# Editing a nanobody against FlgN

The target was a FlgN protein from Gemmatimonadaceae, possibly a single domain of it, and the site lay on its helices. The binder was a 117-residue nanobody.

Target sequence: MPELPPEQRPRLMTPARGASATADARPRHPLEDSDHLAWQATAAVRLLERFGAQLLVALDAVGRGDDPALDAALLERDRLVVQLEPLLAALAEARALVRDWPAAPSASSNASQQAVALILAPVDDALQHAQLLHKRLADETREVIARRTQSPAPVRRGGRGGSVALVR

Starting nanobody: QVQLQESGGGLVQAGGSLRLSCKASGIISSIYIMTWYRQAPGKERELVALIYSTGLTTTVDSVKGRFTISRDNVQNTVYLEMNNLKPEDTAVYYCNAFLGKTGAQYWGQGTQVTVSS

Predicted complex (target, then binder):
């Protein structure tokens, strides 16, 4: 997977900024509706956990040589990525808005950043766990390929579509 | 360090039910996922069900609707309720703990489930 610099990541949910509009046109502070932010974080965690579950199903399928099960797990993983991307982007924007919120005393800004960090901590944990499983899938796939390279028959080329290539 | 102890296996007639338990001990606060696997004679080990520390569960299609994974956080025990058992469910069932920060895994010794026709 190519790694994009942070400033070049897609902006699927960039809020419009009114330069001279009324106060109602500026973005709302993320903590103004902290229940909505918490709902978004919970939704993201649940999707990340489903994503991780499909990685575990894929790992099991690789170990058993079950190509149909592998293909199905990777297809579902890809469907979950489509749902995750806009949600994770929205949560990242909320974190950036708090960090960059204008005209706040530094103590008030720190408290707001800490509050958002607490709400989003389960998302960060879920992402870390998903990354560990993703790396493990890549490692196990590499081991299978390496073992088949030492046999008389060439290793079968890996998964379907770009998702398996992204495990690299 | 996590230690896992499975129990609840045995012999049961087709259509019957069993409840497997996996008690975790040691430094259990770092466990992120608890998983049941099974291995039938002559077959590869396969995933059956998993539960996250958040309570989210997943079961594989072959047992969906028949098996339910659940957790008791007071007892630090994960359960696999197995209903409408079939001879193809005959296997050694293993409990696995996946630690989120390190990626380390711990396995129990396994418990035998035998379903007679």
């Amino acid at each position: 997977m190519p790694e994009l610099p942070p400033e070049q990541r897609p902006r699927l949910m960039t809020p419009a900024r009114g330069a001279s509009a009324t106060a109602d046109a500026r973005p709302r502070h993320p903590l103004e509706d902290s229940d909505h932010l918490a709902w978004q974080a919970t939704a993201a965690v649940r999707l990340l956990e489903r994503f991780g579950a499909q990685l575990l199903v894929a790992l099991d399928a690789v170990g058993r040589g079950d190509d149909p099960a592998l293909d199905a797990a990777l297809l579902e993983r890809d469907r979950l990525v489509v749902q995750l991307e806009p949600l994770l982007a929205a949560l990242a924007e909320a974190r950036a808005l708090v960090r960059d919120w204008p005209a706040a005393p530094s103590a008030s800004s720190n408290a707001s950043q800490q509050a958002v960090a607490l709400i989003l901590a389960p998302v960060d944990d879920a992402l870390q766990h998903a990354q560990l499983l993703h790396k493990r899938l890549a490692d196990e796939t590499r081991e299978v390929i390496a073992r088949r390279t030492q046999s008389p028959a060439p290793v079968r080329r890996g998964g379907r579509g770009g998702s398996v290539a992204l495990v690299r | 360090q996590v230690q896992l102890q499975e129990s609840g296996g045995g012999l049961v007639q087709a259509g019957g039910s069993l409840r497997l338990s996996c008690k975790a001990s040691g430094i259990i606060s770092s466990i992120y996922i608890m998983t049941w696997y099974r291995q039938a004679p002559g077959k590869e080990r396969e995933l059956v069900a998993l539960i996250y520390s958040t309570g989210l569960t997943t079961t594989v299609d072959s047992v969906k609707g028949r098996f339910t994974i659940s957790r008791d956080n007071v007892q630090n025990t994960v359960y696999l309720e197995m209903n409408n058992l079939k001879p193809e469910d005959t296997a050694v069932y293993y409990c696995n703990a996946f630690l989120g920060k390190t990626g380390a895994q711990y396995w129990g010794q396994g418990t035998q489930v035998t379903v007679s026709s």

The site comprised two stretches of the target: E49 to R64, including A53, L56 and V57, and A126 to R136, including H129, L132 and L133. Numbering is sequential along each chain and follows no antibody scheme. All structures and binding outcomes here were computed predictions, and none was measured. A script made each edit on the best design so far, called the template.

## Trial 1: T54Y

For the T54Y variant, predicted binding was far worse. In CDR2, T54 had hydrogen-bonded to target E49 and rested against it. The variant could not be placed reliably, perhaps because tyrosine carries its hydroxyl too far out for that bond.

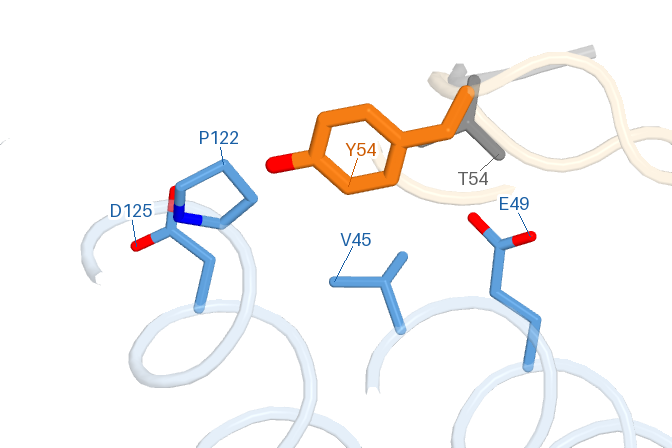
T54Y near target V45 and E49, with the old side chain gray, the new one orange and target residues blue. Dashes in these pictures mark polar contacts in a single prediction; some don't hold up in repeat predictions, and the text doesn't count them.

## Trial 2: L56R

Against the target, L56R made for a far worse binder in the prediction. The binder's L56, in CDR2, had leaned on target E49. Arginine might seem a natural partner for glutamate, but no dependable pose emerged, and nearby target R46 and R50 may have repelled it.

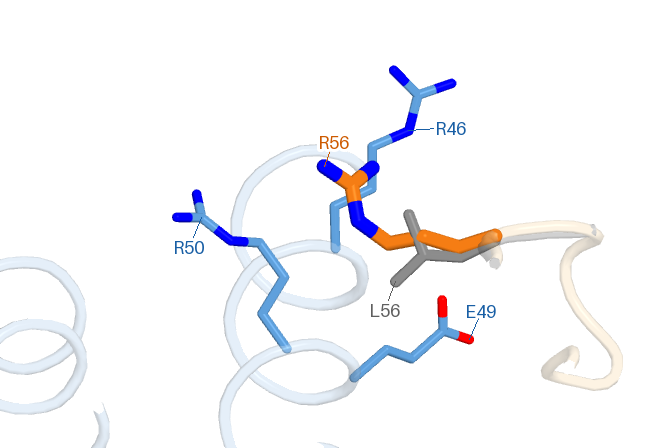
L56R overlaid on the template's pose, with target R46, E49 and R50.

## Trial 3: T54S

Versus the template, T54S was predicted to bind worse. Serine kept a hydroxyl that could in principle reach target E49, yet the pose was uncertain. Since larger and smaller replacements both lost, threonine's branched shape probably helped position that bond.

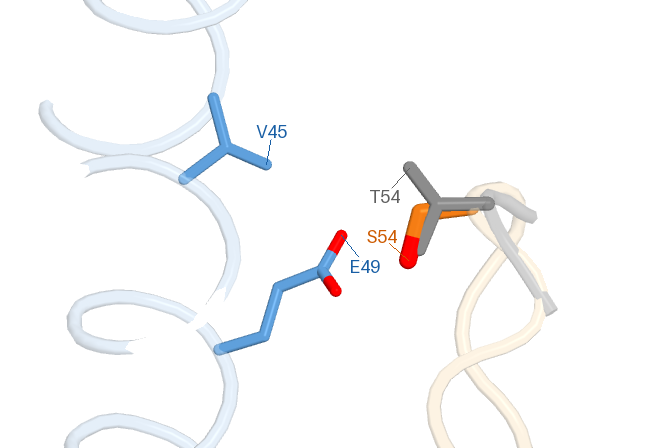
T54S overlaid on the template's pose, with target V45 and E49.

## Trial 4: G100S

With G100S, the complex was expected to form less readily. G100 in CDR3 had only grazed target H129 and L132, and the variant lacked a trustworthy pose, so contacts explained little. The loop may have needed glycine's backbone freedom.

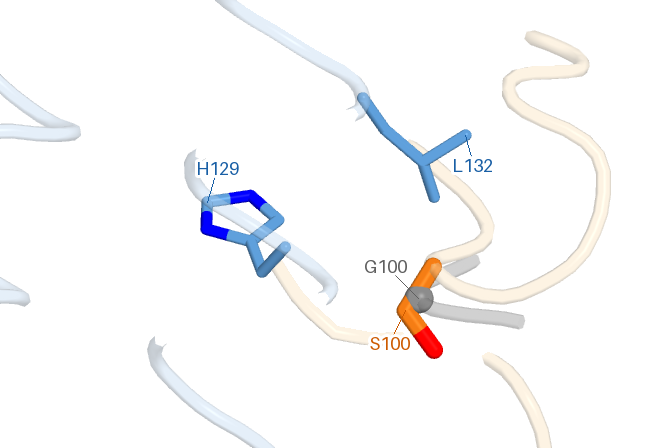
G100S beside target H129 and L132.

## Trial 5: Y52T, L56K and K101L

Together, Y52T, L56K and K101L pushed predicted binding sharply downward. Binder Y52 had hydrogen-bonded to the target backbone at E49 and A53, binder L56 had lain against E49, and K101 had hydrogen-bonded to target Q128. The variant's placement was unreliable, and this trial could not apportion the loss.

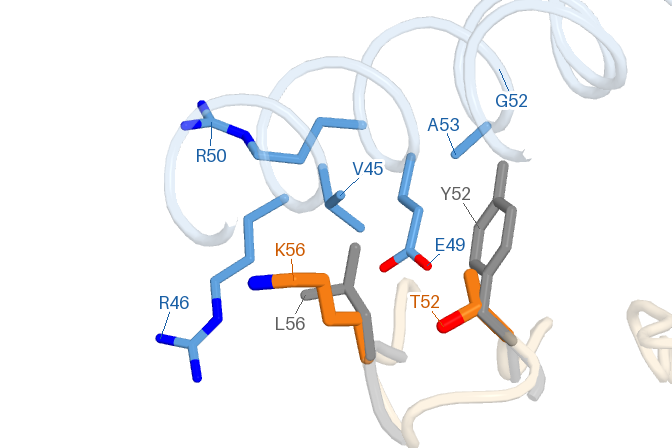
Y52T and L56K overlaid on the template's pose, near target E49, R50 and A53.

## Trial 6: Y32G, T58R and G103F

For the variant with Y32G, T58R and G103F, modelled binding was far worse. Y32 in CDR1 had packed against target H129, while T58 had skimmed target A53 and G103 had skimmed L132 and R136. Without a credible pose, the lost ring, added charge and added bulk all remained suspects.

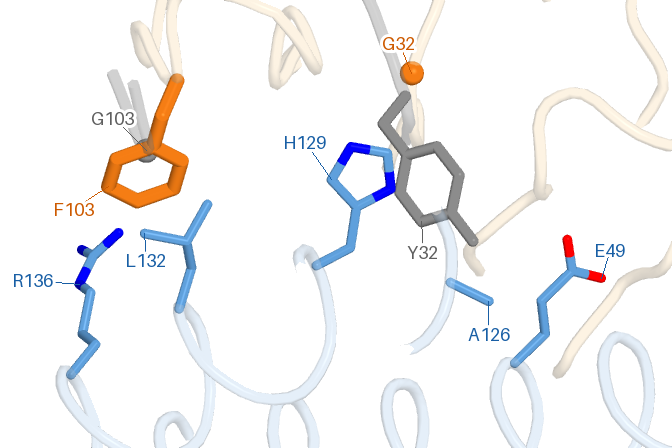
G103F and Y32G overlaid on the template's pose, near target H129, L132 and R136.

## Trial 7: L50F

L50F made for a worse predicted binder. L50 in CDR2 had nestled against target A53 and L56. Phenylalanine is also hydrophobic, but the variant found no convincing pose, suggesting that its rigid ring fitted poorly.

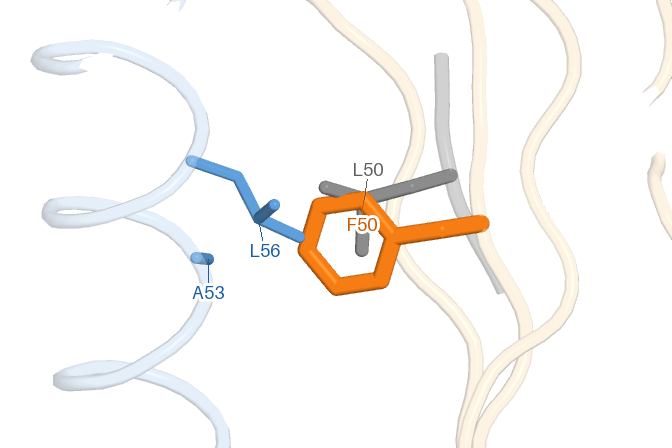
L50F beside target A53 and L56.

## Trial 8: Y32W, G100S and Q105Y

Versus the template, the combination of Y32W, G100S and Q105Y was computed to bind far worse. It altered the ring resting on target H129 and two light CDR3 contacts, including Q105's with target R136, leaving the pose unresolved. G100S alone had cost less, so one or both aromatic edits probably added harm.

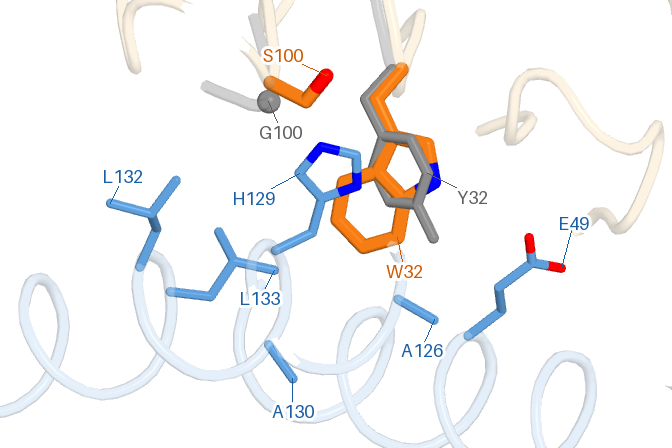
Y32W and G100S overlaid on the template's pose, near target E49, H129 and L132.

## Trial 9: T58Y

With T58Y, the complex was predicted to form more readily. T58 in CDR2 had hardly reached target A53, whereas the longer tyrosine packed against target V57, plausibly covering more hydrophobic surface. Elsewhere, binder Q105 gained a hydrogen bond to target R136. This variant replaced the starting design as the template.

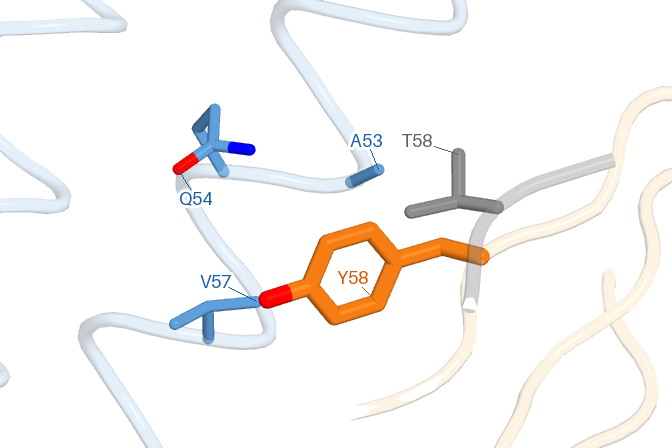
T58Y with target A53, Q54 and V57.

## Trial 10: L56I

Basically, L56I pushed modelled binding far downward. Isoleucine sat against target E49 just as leucine had, so the contacts did not explain the drop.

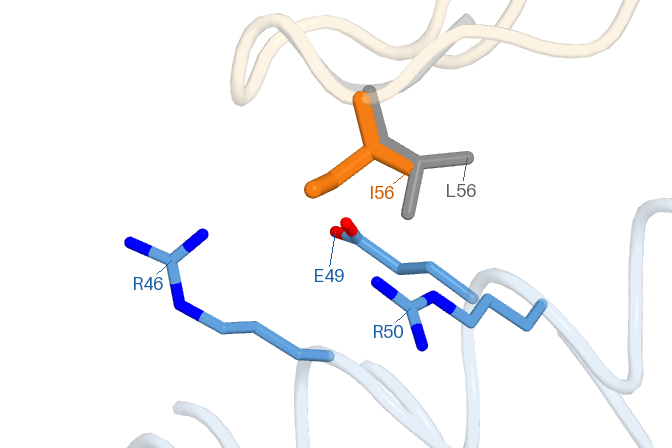
L56I with target R46, E49 and R50.

## Trial 11: K101L

For the K101L variant, the predicted interface was much weaker. In this template, K101 in CDR3 had formed a salt bridge with target D125 and a backbone hydrogen bond with Q128. Leucine removed the charge, which may explain why no firm pose appeared.

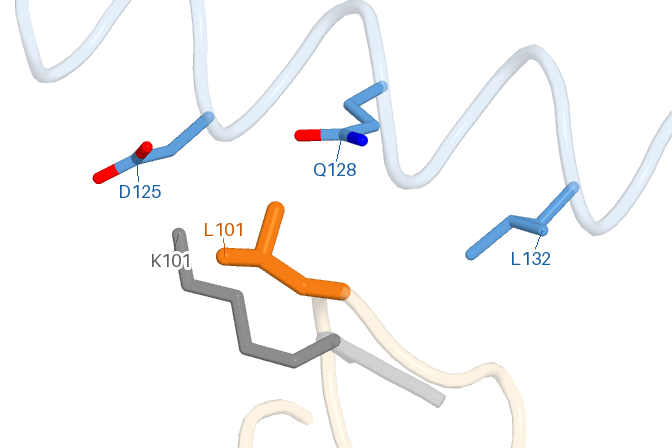
K101L near target D125, Q128 and L132.

## Trial 12: K101Y

K101Y made for a far worse binder by prediction. Tyrosine offered a hydroxyl but no positive charge for target D125, and its placement was doubtful. Both replacements suggested that flexible, charged lysine suited this polar edge.

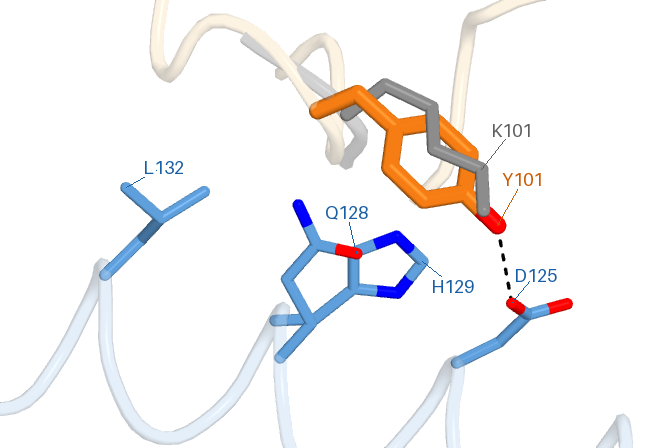
K101Y near target D125, Q128 and H129.

## Trial 13: F98I

Versus the template, F98I was predicted to bind better. This CDR3 position traded packing against target L133 for target L56, where a smaller aliphatic group perhaps fitted more comfortably. The K101 salt bridge to target D125 and the Q105 hydrogen bond to target R136 both disappeared, so neither seemed indispensable. F98I joined T58Y in the template.

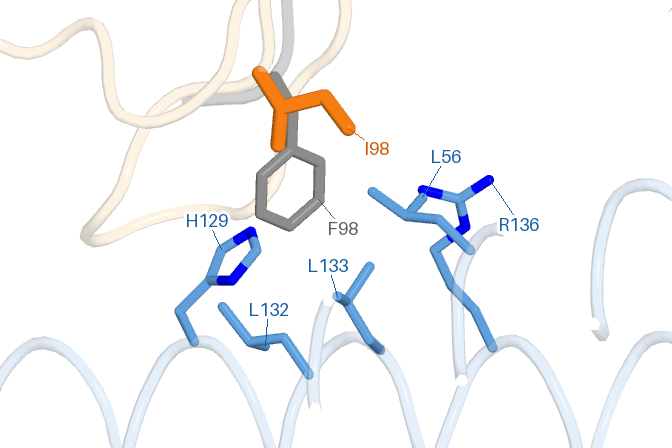
F98I among target L56, H129 and L133.

## Trial 14: I33R

With I33R, the complex was expected to form about as readily. I33 in CDR1 had packed against target L56 and H129, and arginine kept only the former. Binder L47 gained packing with target V57 and G100 a backbone hydrogen bond to H129, but binder L50 and I98 lost their packing with target L56. These shifts apparently cancelled, and the edit was not kept.

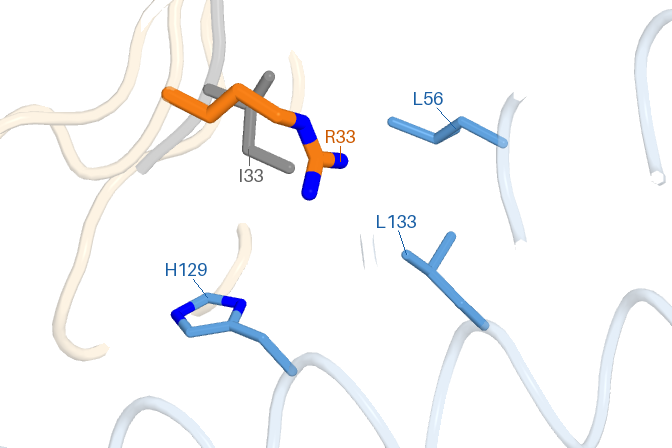
I33R with target L56, H129 and L133.

## Trial 15: Y58I, K101L and G103N

Together, Y58I, K101L and G103N drove predicted binding steeply downward. Binder I58 kept the tyrosine's contact with target A53 but lost V57. L101, like the lysine in this template, only brushed target Q128 and L132, while N103 settled against L132. Losing V57 plausibly hurt, although K101L alone had been very costly earlier.

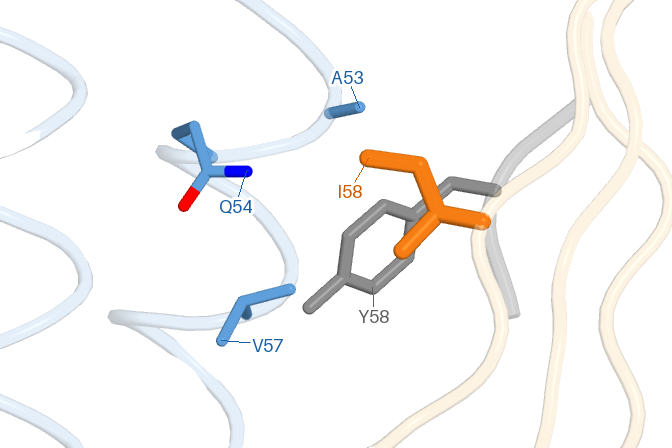
Y58I with target A53, Q54 and V57.

## Trial 16: L56S, L99T and G103A

For the variant with L56S, L99T and G103A, predicted binding was far better. Binder S56 stayed against target E49 and added a hydrogen bond that leucine's side chain could not make. Binder Y32 also gained one to E49.

In CDR3, two marginal contacts became closer. T99 made a backbone hydrogen bond to target H129, and A103 packed against H129 and L132 with a backbone hydrogen bond to R136. Small side chains may have allowed both loops a snug fit, but no edit was tested alone. All three entered the template.

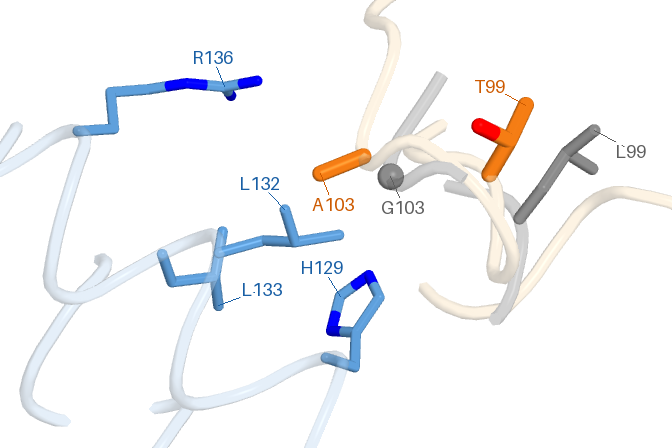
G103A and L99T with target H129, L132 and R136.

## Trial 17: A104S

A104S made for an essentially unchanged binder in the prediction. Alanine and serine both merely grazed target R136, so the hydroxyl seemed to add nothing. The template kept alanine.

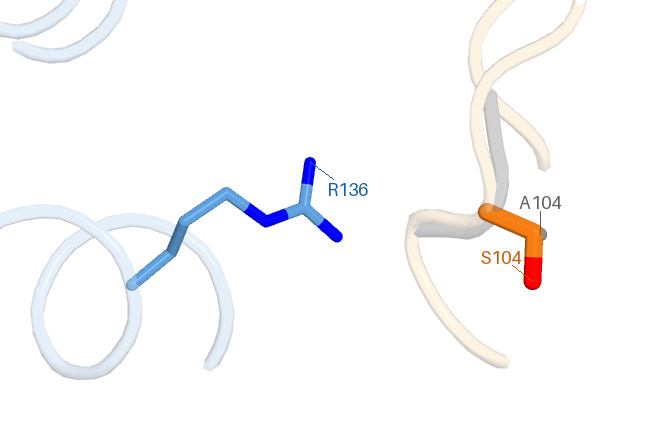
A104S beside target R136.

## Trial 18: S56R

Versus the template, S56R was predicted to bind far worse. Arginine replaced serine's hydrogen bond to target E49 with a salt bridge, but came close to the positive target R46. Binder Y32 lost its bond to E49, binder E46 its packing with target R64, and A103 its packing with target H129. Repulsion and bulk probably outweighed the new ion pair, and serine stayed.

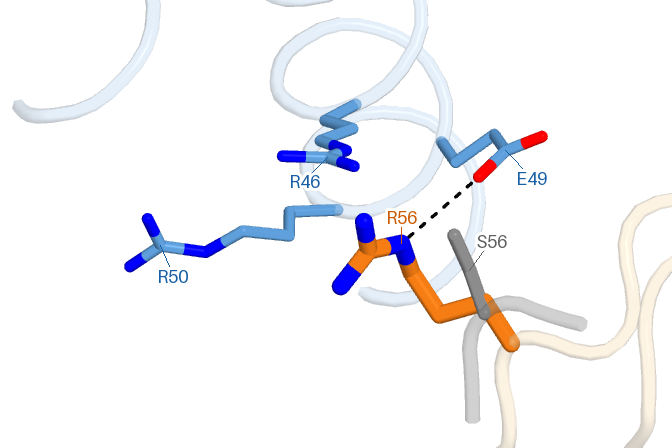
S56R among target R46, E49 and R50.

## What the target wanted

The best design came from trial 16 and carried L56S, T58Y, F98I, L99T and G103A. Its interface was confidently modelled, and it was predicted to bind far better than the start.

Final nanobody: QVQLQESGGGLVQAGGSLRLSCKASGIISSIYIMTWYRQAPGKERELVALIYSTGSTYTVDSVKGRFTISRDNVQNTVYLEMNNLKPEDTAVYYCNAITGKTAAQYWGQGTQVTVSS

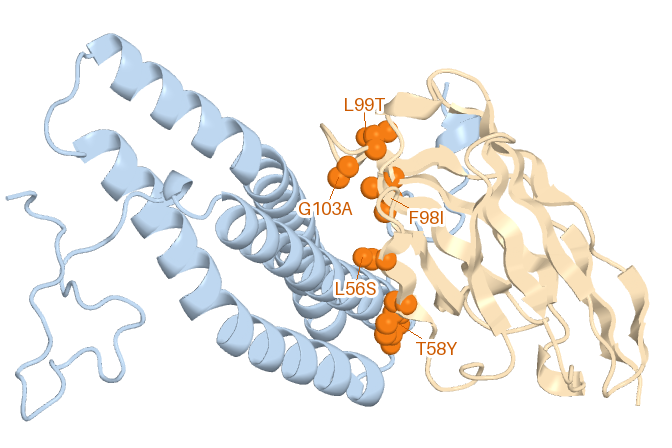
The final complex, with the target pale blue, the binder pale orange and side chains changed from the start as orange spheres.

Around target E49, the predictions favored neutral hydrogen-bond donors: binder Y32, Y52, T54 and S56. Over target A53, L56 and V57, they favored hydrophobic cover from binder L50, Y58 and I98, alongside I33 and L47. Framework E44 and E46 lay against target R64 but were never varied. Facing target H129, L132 and R136, the preferred CDR3 had small residues at T99, G100 and A103, and kept K101. The support for S56, T99 and A103 came as a set.

The predictions argued against arginine or isoleucine at binder position 56, phenylalanine at 50, and the replacements tried for T54, G100 and K101. They also favored checking a charged partner's neighbors before adding the opposite charge, and treating even conservative swaps with caution.